Designing a nanobody against SkfE

The surface this nanobody covers is mostly helical, with acidic side chains lying beside hydrophobic ones. It belongs to SkfE, the SkfA peptide export ATP-binding protein from Kocuria. All structures and binding effects described here are computed, and none has been measured.

The target sequence is: MPENPTPRRATDGRDNNTATGTPLLDVNSVTCGYERAPLVEDVTFRLVRGEAIVLTGPNGAGKSTLLRTLAAQQRALSGELRLSGRPMIENSLFYRQNVSSLFDEDAFLPGLTVRQHLQLVARGHRMPEPDTAVDQALDEFGLIERAAVSPYELSSGQRRRALLATTFLRPFALLILDEPEQRLDGEMRSWLTARLVEHRESGAGILVATHDQGLADAVGTSRVALDAHGGWKLHGSSTNDPHGSA

The starting nanobody is: QVQLQESGGGLVQTGGSLRLSCKASGRTDRLRVMAWSRQAPGKQREFVASIWILVDFTYYSGSVKGRFTVSRDNAKETVYLQMNDLKPEDSAVYYCAARRRLIIRDRLERYEYWGRGTQVTVSS

Residues are numbered sequentially along each chain, without an antibody numbering scheme. Each variant mutates the binder's working design, the best so far, and is compared with it.

What does R32N do to CDR1, where Arg32 packs against the target's Glu198 and forms a salt bridge? By the model, binding is about as likely as before. Asn32 hydrogen-bonds to the same glutamate, so a neutral polar partner seems sufficient. The working design keeps Arg32.

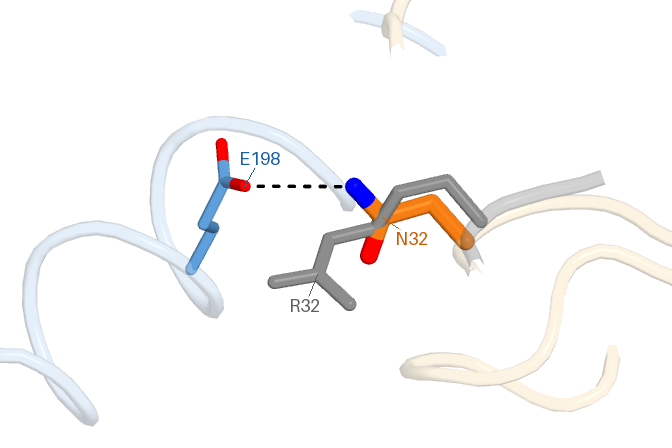
R32N beside the target's Glu198, with the old side chain gray, the new one orange and target residues blue. These views use one predicted model apiece and draw its polar contacts as dashes; some don't hold up in repeat predictions, and the text doesn't count them.

How does CDR3 take R105P and R107K together, when both arginines only graze the target's Glu145, and Arg105 also Glu187? This variant is far less likely to bind, by the model, which cannot place it reliably. Such light contacts do not explain the loss. Proline may distort the loop, but the mutations are not tested separately, and neither is kept.

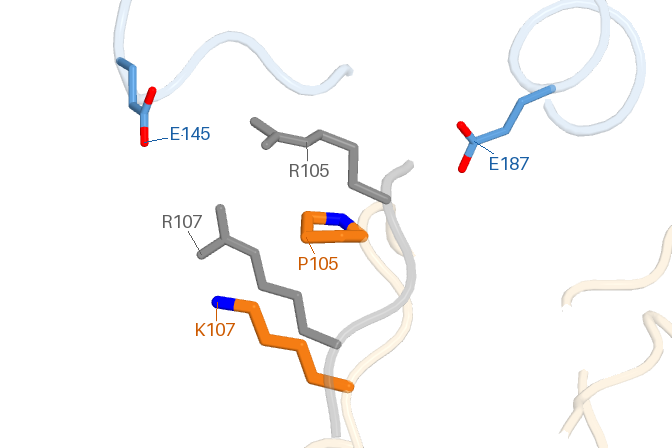
R105P and R107K with the target's Glu145 and Glu187.

What about pairing F57K with I104F? In CDR2, Phe57 rests on the target's Glu187 and Ser190. In CDR3, Ile104 packs against the target's Phe141, Met188 and Trp191 and makes a backbone-to-backbone hydrogen bond with Glu140. The model rates the pair more likely to bind, and both enter the working design. Phe104 retains those contacts and adds Gly142 and Arg161. Lys57 only brushes Ser190, while the binder's Tyr59 gains hydrogen bonds to Ser190 and the Gly186 backbone. Either mutation could be responsible.

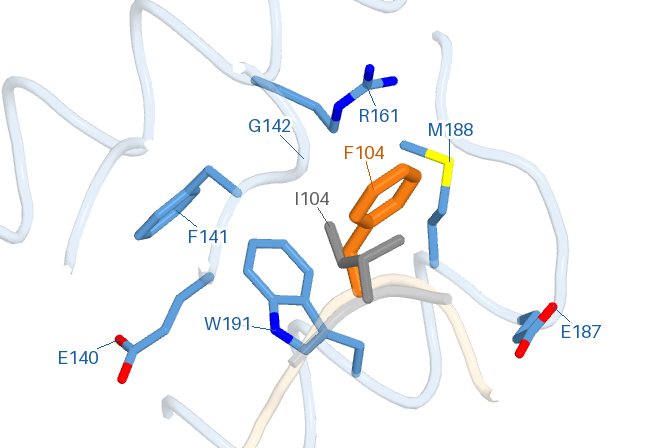
I104F among the target's Glu140, Phe141, Gly142, Arg161, Met188 and Trp191.

In CDR2, Trp52 lies against the target's Ser190 and Trp191, so what follows from W52Y? Predicted binding becomes more likely, and the mutation is carried forward. Tyr52 still packs on Trp191 and hydrogen-bonds to Glu187, while the binder's Arg105 gains a salt bridge with Asp185. The smaller ring may fit this space more comfortably.

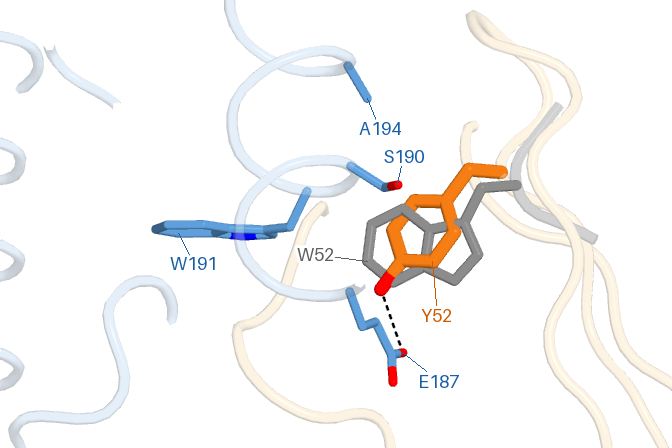
W52Y near the target's Glu187, Ser190, Trp191 and Ala194.

Does V55I matter, given that Val55 in CDR2 sits on the target's Thr193 and Ala194? The variant is more likely to bind, by the model, and becomes the working design. With one extra carbon, Ile55 also reaches Ser190, Val197 and Ala218, probably burying more of this largely nonpolar patch.

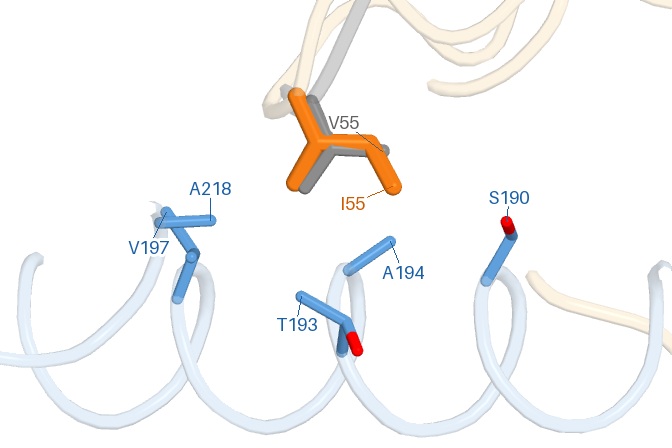
V55I against the target's Ser190, Thr193, Ala194, Val197 and Ala218.

What happens when Y52F removes the hydroxyl from Tyr52, which hydrogen-bonds to the target's Glu187 and packs against it and Trp191? The modelled likelihood of binding hardly moves. Phe52 packs on Glu187, Ser190 and Trp191 without that bond, suggesting that the ring's fit matters more than the hydroxyl. Tyr52 stays.

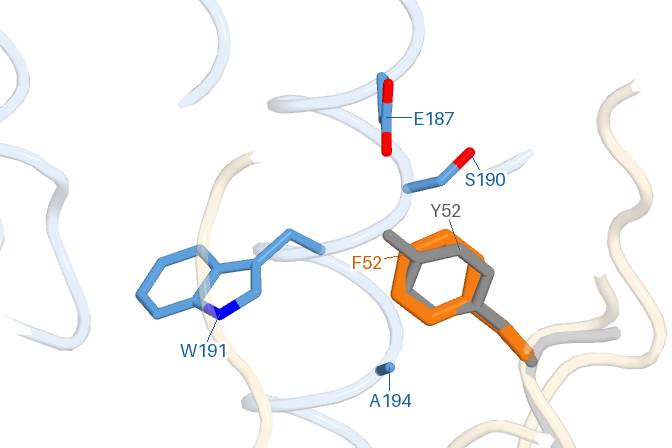
Y52F with the target's Glu187, Ser190, Trp191 and Ala194.

How does F104N fare where Phe104 binds the backbone of the target's Glu140 and nestles among Phe141, Gly142, Arg161, Met188 and Trp191? Binding is much less likely in the model, and no dependable binding orientation emerges. Asparagine could still offer the backbone bond, so the likely trouble is a polar amide in a hydrophobic pocket. Phe104 remains.

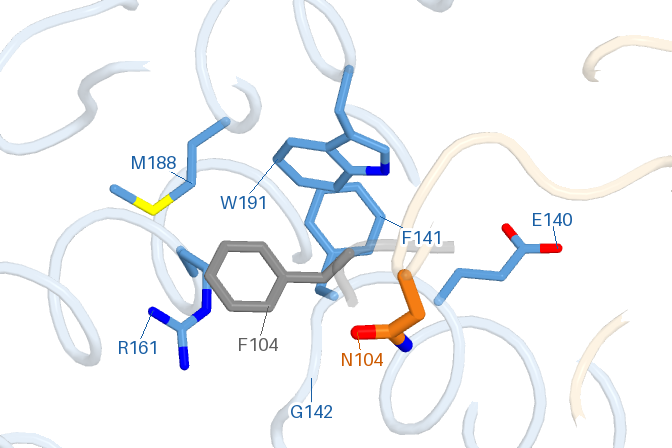
F104N laid onto the earlier design's pose, among the target's Glu140, Phe141, Gly142, Arg161, Met188 and Trp191.

And D106A, which replaces a CDR3 aspartate lying close to the target's Glu187? By the model, this variant is more likely to bind, and the working design takes it up. Ala106 makes no lasting contact with the target, so the benefit probably comes from removing repulsion between two negative charges.

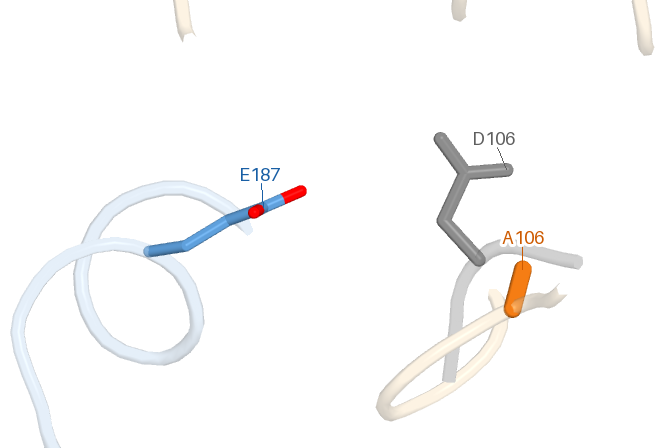
D106A near the target's Glu187.

What comes of L102P in CDR3, where Leu102 packs on the target's Ala194 and Arg195 and forms backbone hydrogen bonds with Trp191 and Arg195? The predicted chance of binding falls sharply, leaving no trustworthy placement. Proline lacks a backbone NH and restricts the chain's shape, either of which could upset those bonds. The mutation is dropped.

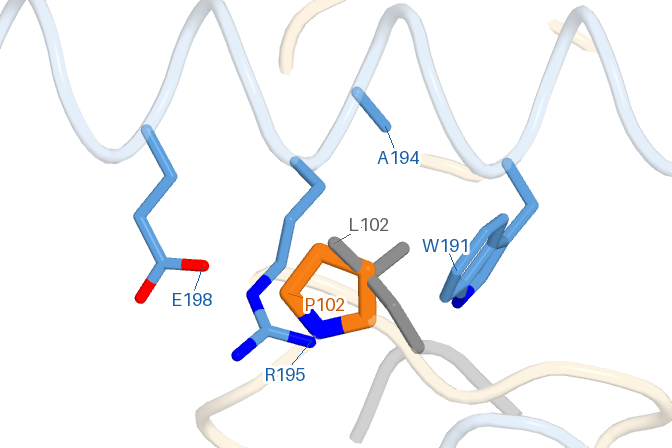
L102P with the target's Trp191, Ala194, Arg195 and Glu198.

Ser50 in CDR2 scarcely reaches the target's Glu187, so how does S50H compare? The model finds it about equally likely to bind. His50 hydrogen-bonds to Glu187, but the bond may only replace one the glutamate would make with water. Ser50 is retained.

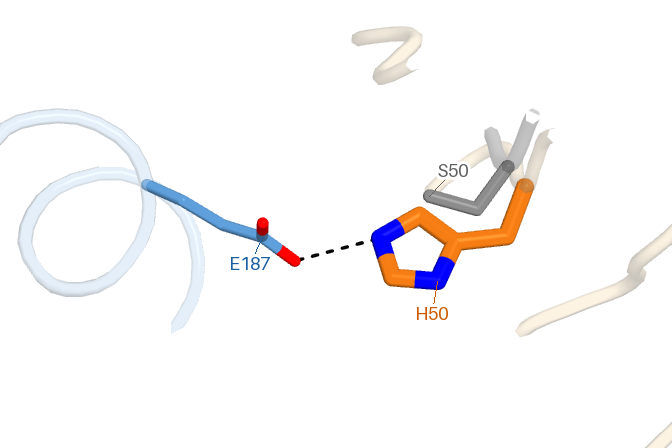
S50H beside the target's Glu187.

What is the effect of I103G, when Ile103 in CDR3 only skims the target's Asp139, Glu140 and Trp191? The variant is far less likely to bind, by the model, and is set aside. Gly103 still skims Glu140 and Trp191, but the binder's Arg101 loses its salt bridge to Asp139, and Tyr52 and Ile55 lose some packing. Glycine's flexibility may loosen the loop that positions Leu102 and Phe104.

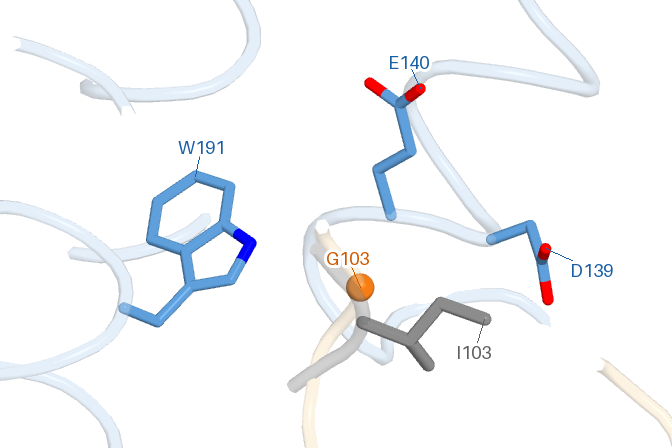
I103G near the target's Asp139, Glu140 and Trp191.

Does the isomer swap L102I alter anything, given Leu102's packing on the target's Ala194 and Arg195 and its backbone bonds to Trp191 and Arg195? Binding becomes less likely in the model, so leucine stays. Ile102 packs more widely, adding Trp191 and Glu198, yet loses the backbone bond to Trp191, and the binder's Tyr52 parts from Glu187. Branching next to the backbone may shift the loop out of position.

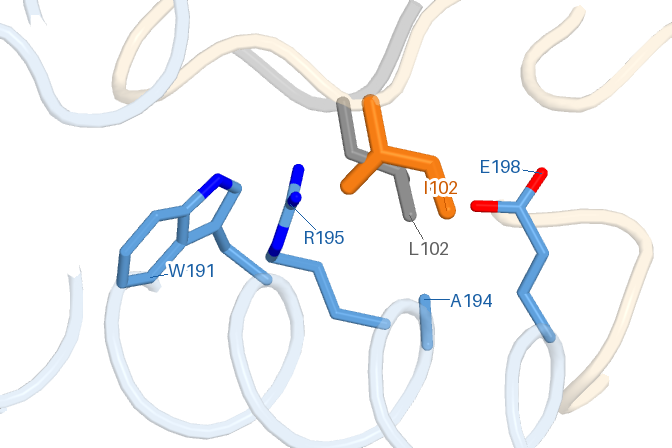
L102I among the target's Trp191, Ala194, Arg195 and Glu198.

How do I55V and F104L act together, with Ile55 spanning the target's Ser190, Thr193, Ala194, Val197 and Ala218, and Phe104 in the pocket by Trp191? The model judges the pair less likely to bind, and neither is adopted. Val55 touches only Thr193 and Ala194, while Leu104 keeps all the pocket contacts except Gly142. The earlier V55I result makes the shorter residue at 55 a plausible cause, though leucine may contribute.

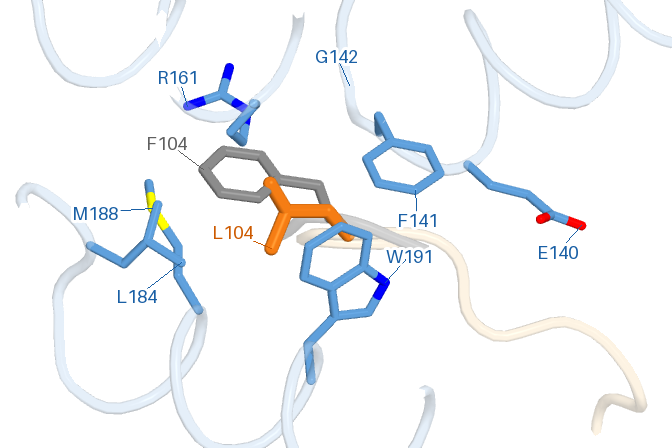
F104L with the target's Glu140, Phe141, Gly142, Arg161, Met188 and Trp191.

What about F104V alone, replacing the ring that touches the target's Phe141, Gly142, Arg161, Met188 and Trp191? By the model, it is about as likely to bind as the working design, which keeps Phe104. Val104 loses Gly142 but holds the other contacts and the Glu140 backbone bond. The pocket appears to care more about hydrophobic character than size.

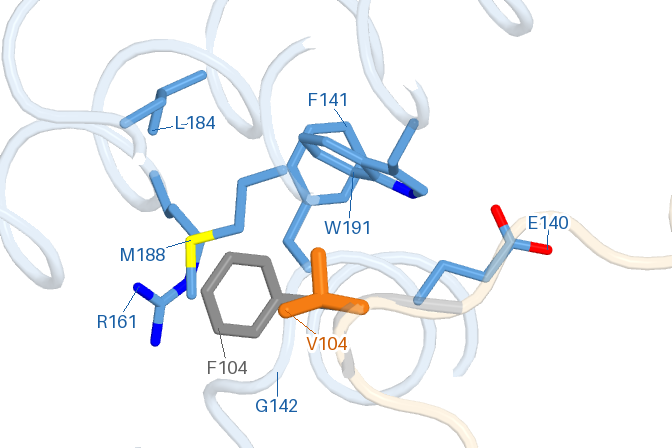
F104V with the target's Glu140, Phe141, Gly142, Arg161, Met188 and Trp191.

Where does combining Y52F with I55T lead, when Tyr52 hydrogen-bonds to the target's Glu187 and packs on it, Ser190 and Trp191, and Ile55 stretches from Ser190 to Val197 and Ala218? This variant is much less likely to bind, by the model, and is discarded. Phe52 now rests on Trp191 and Ala194, and Thr55 only on Thr193 and Ala194. Since Y52F alone changed little, the shorter, polar threonine is the likelier cause, although the two may interact.

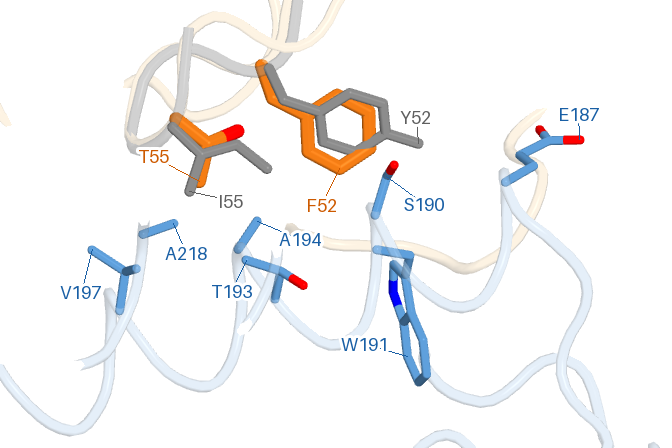
I55T and Y52F with the target's Glu187, Ser190, Trp191, Thr193, Ala194, Val197 and Ala218.

The best design overall carries W52Y, V55I, F57K, I104F and D106A. It is far more likely to bind than the starting nanobody, by the model, and its interface is predicted with confidence.

Its sequence is: QVQLQESGGGLVQTGGSLRLSCKASGRTDRLRVMAWSRQAPGKQREFVASIYILIDKTYYSGSVKGRFTVSRDNAKETVYLQMNDLKPEDSAVYYCAARRRLIFRARLERYEYWGRGTQVTVSS

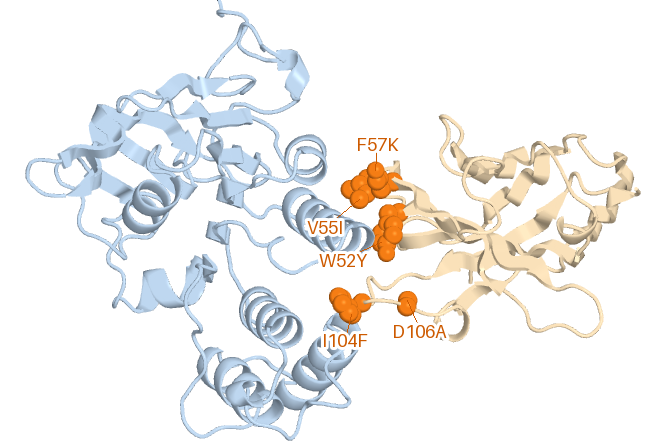
The final complex, with the target pale blue, the binder pale orange and the side chains that differ from the start as orange spheres.

For this target, the predictions favor a hydrophobic residue at binder position 104, with phenylalanine or valine serving in the pocket by the target's Phe141, Met188 and Trp191. They favor leucine at 102, its backbone bonded to Trp191 and Arg195, and keeping isoleucine at 103. In CDR2, they favor tyrosine or phenylalanine at 52 against Trp191, and isoleucine at 55 to reach Val197 and Ala218.

Around this core, the binder's Arg101 and Arg110 pair with the target's Asp139, Arg101 also with Glu140, and Arg105 with Asp185, though none is tested alone. Extra hydrogen bonds to Glu187 bring little predicted benefit. The predictions argue against a negative charge at 106, asparagine at 104, glycine at 103 and proline or isoleucine at 102, and, less certainly, against threonine at 55 and proline at 105.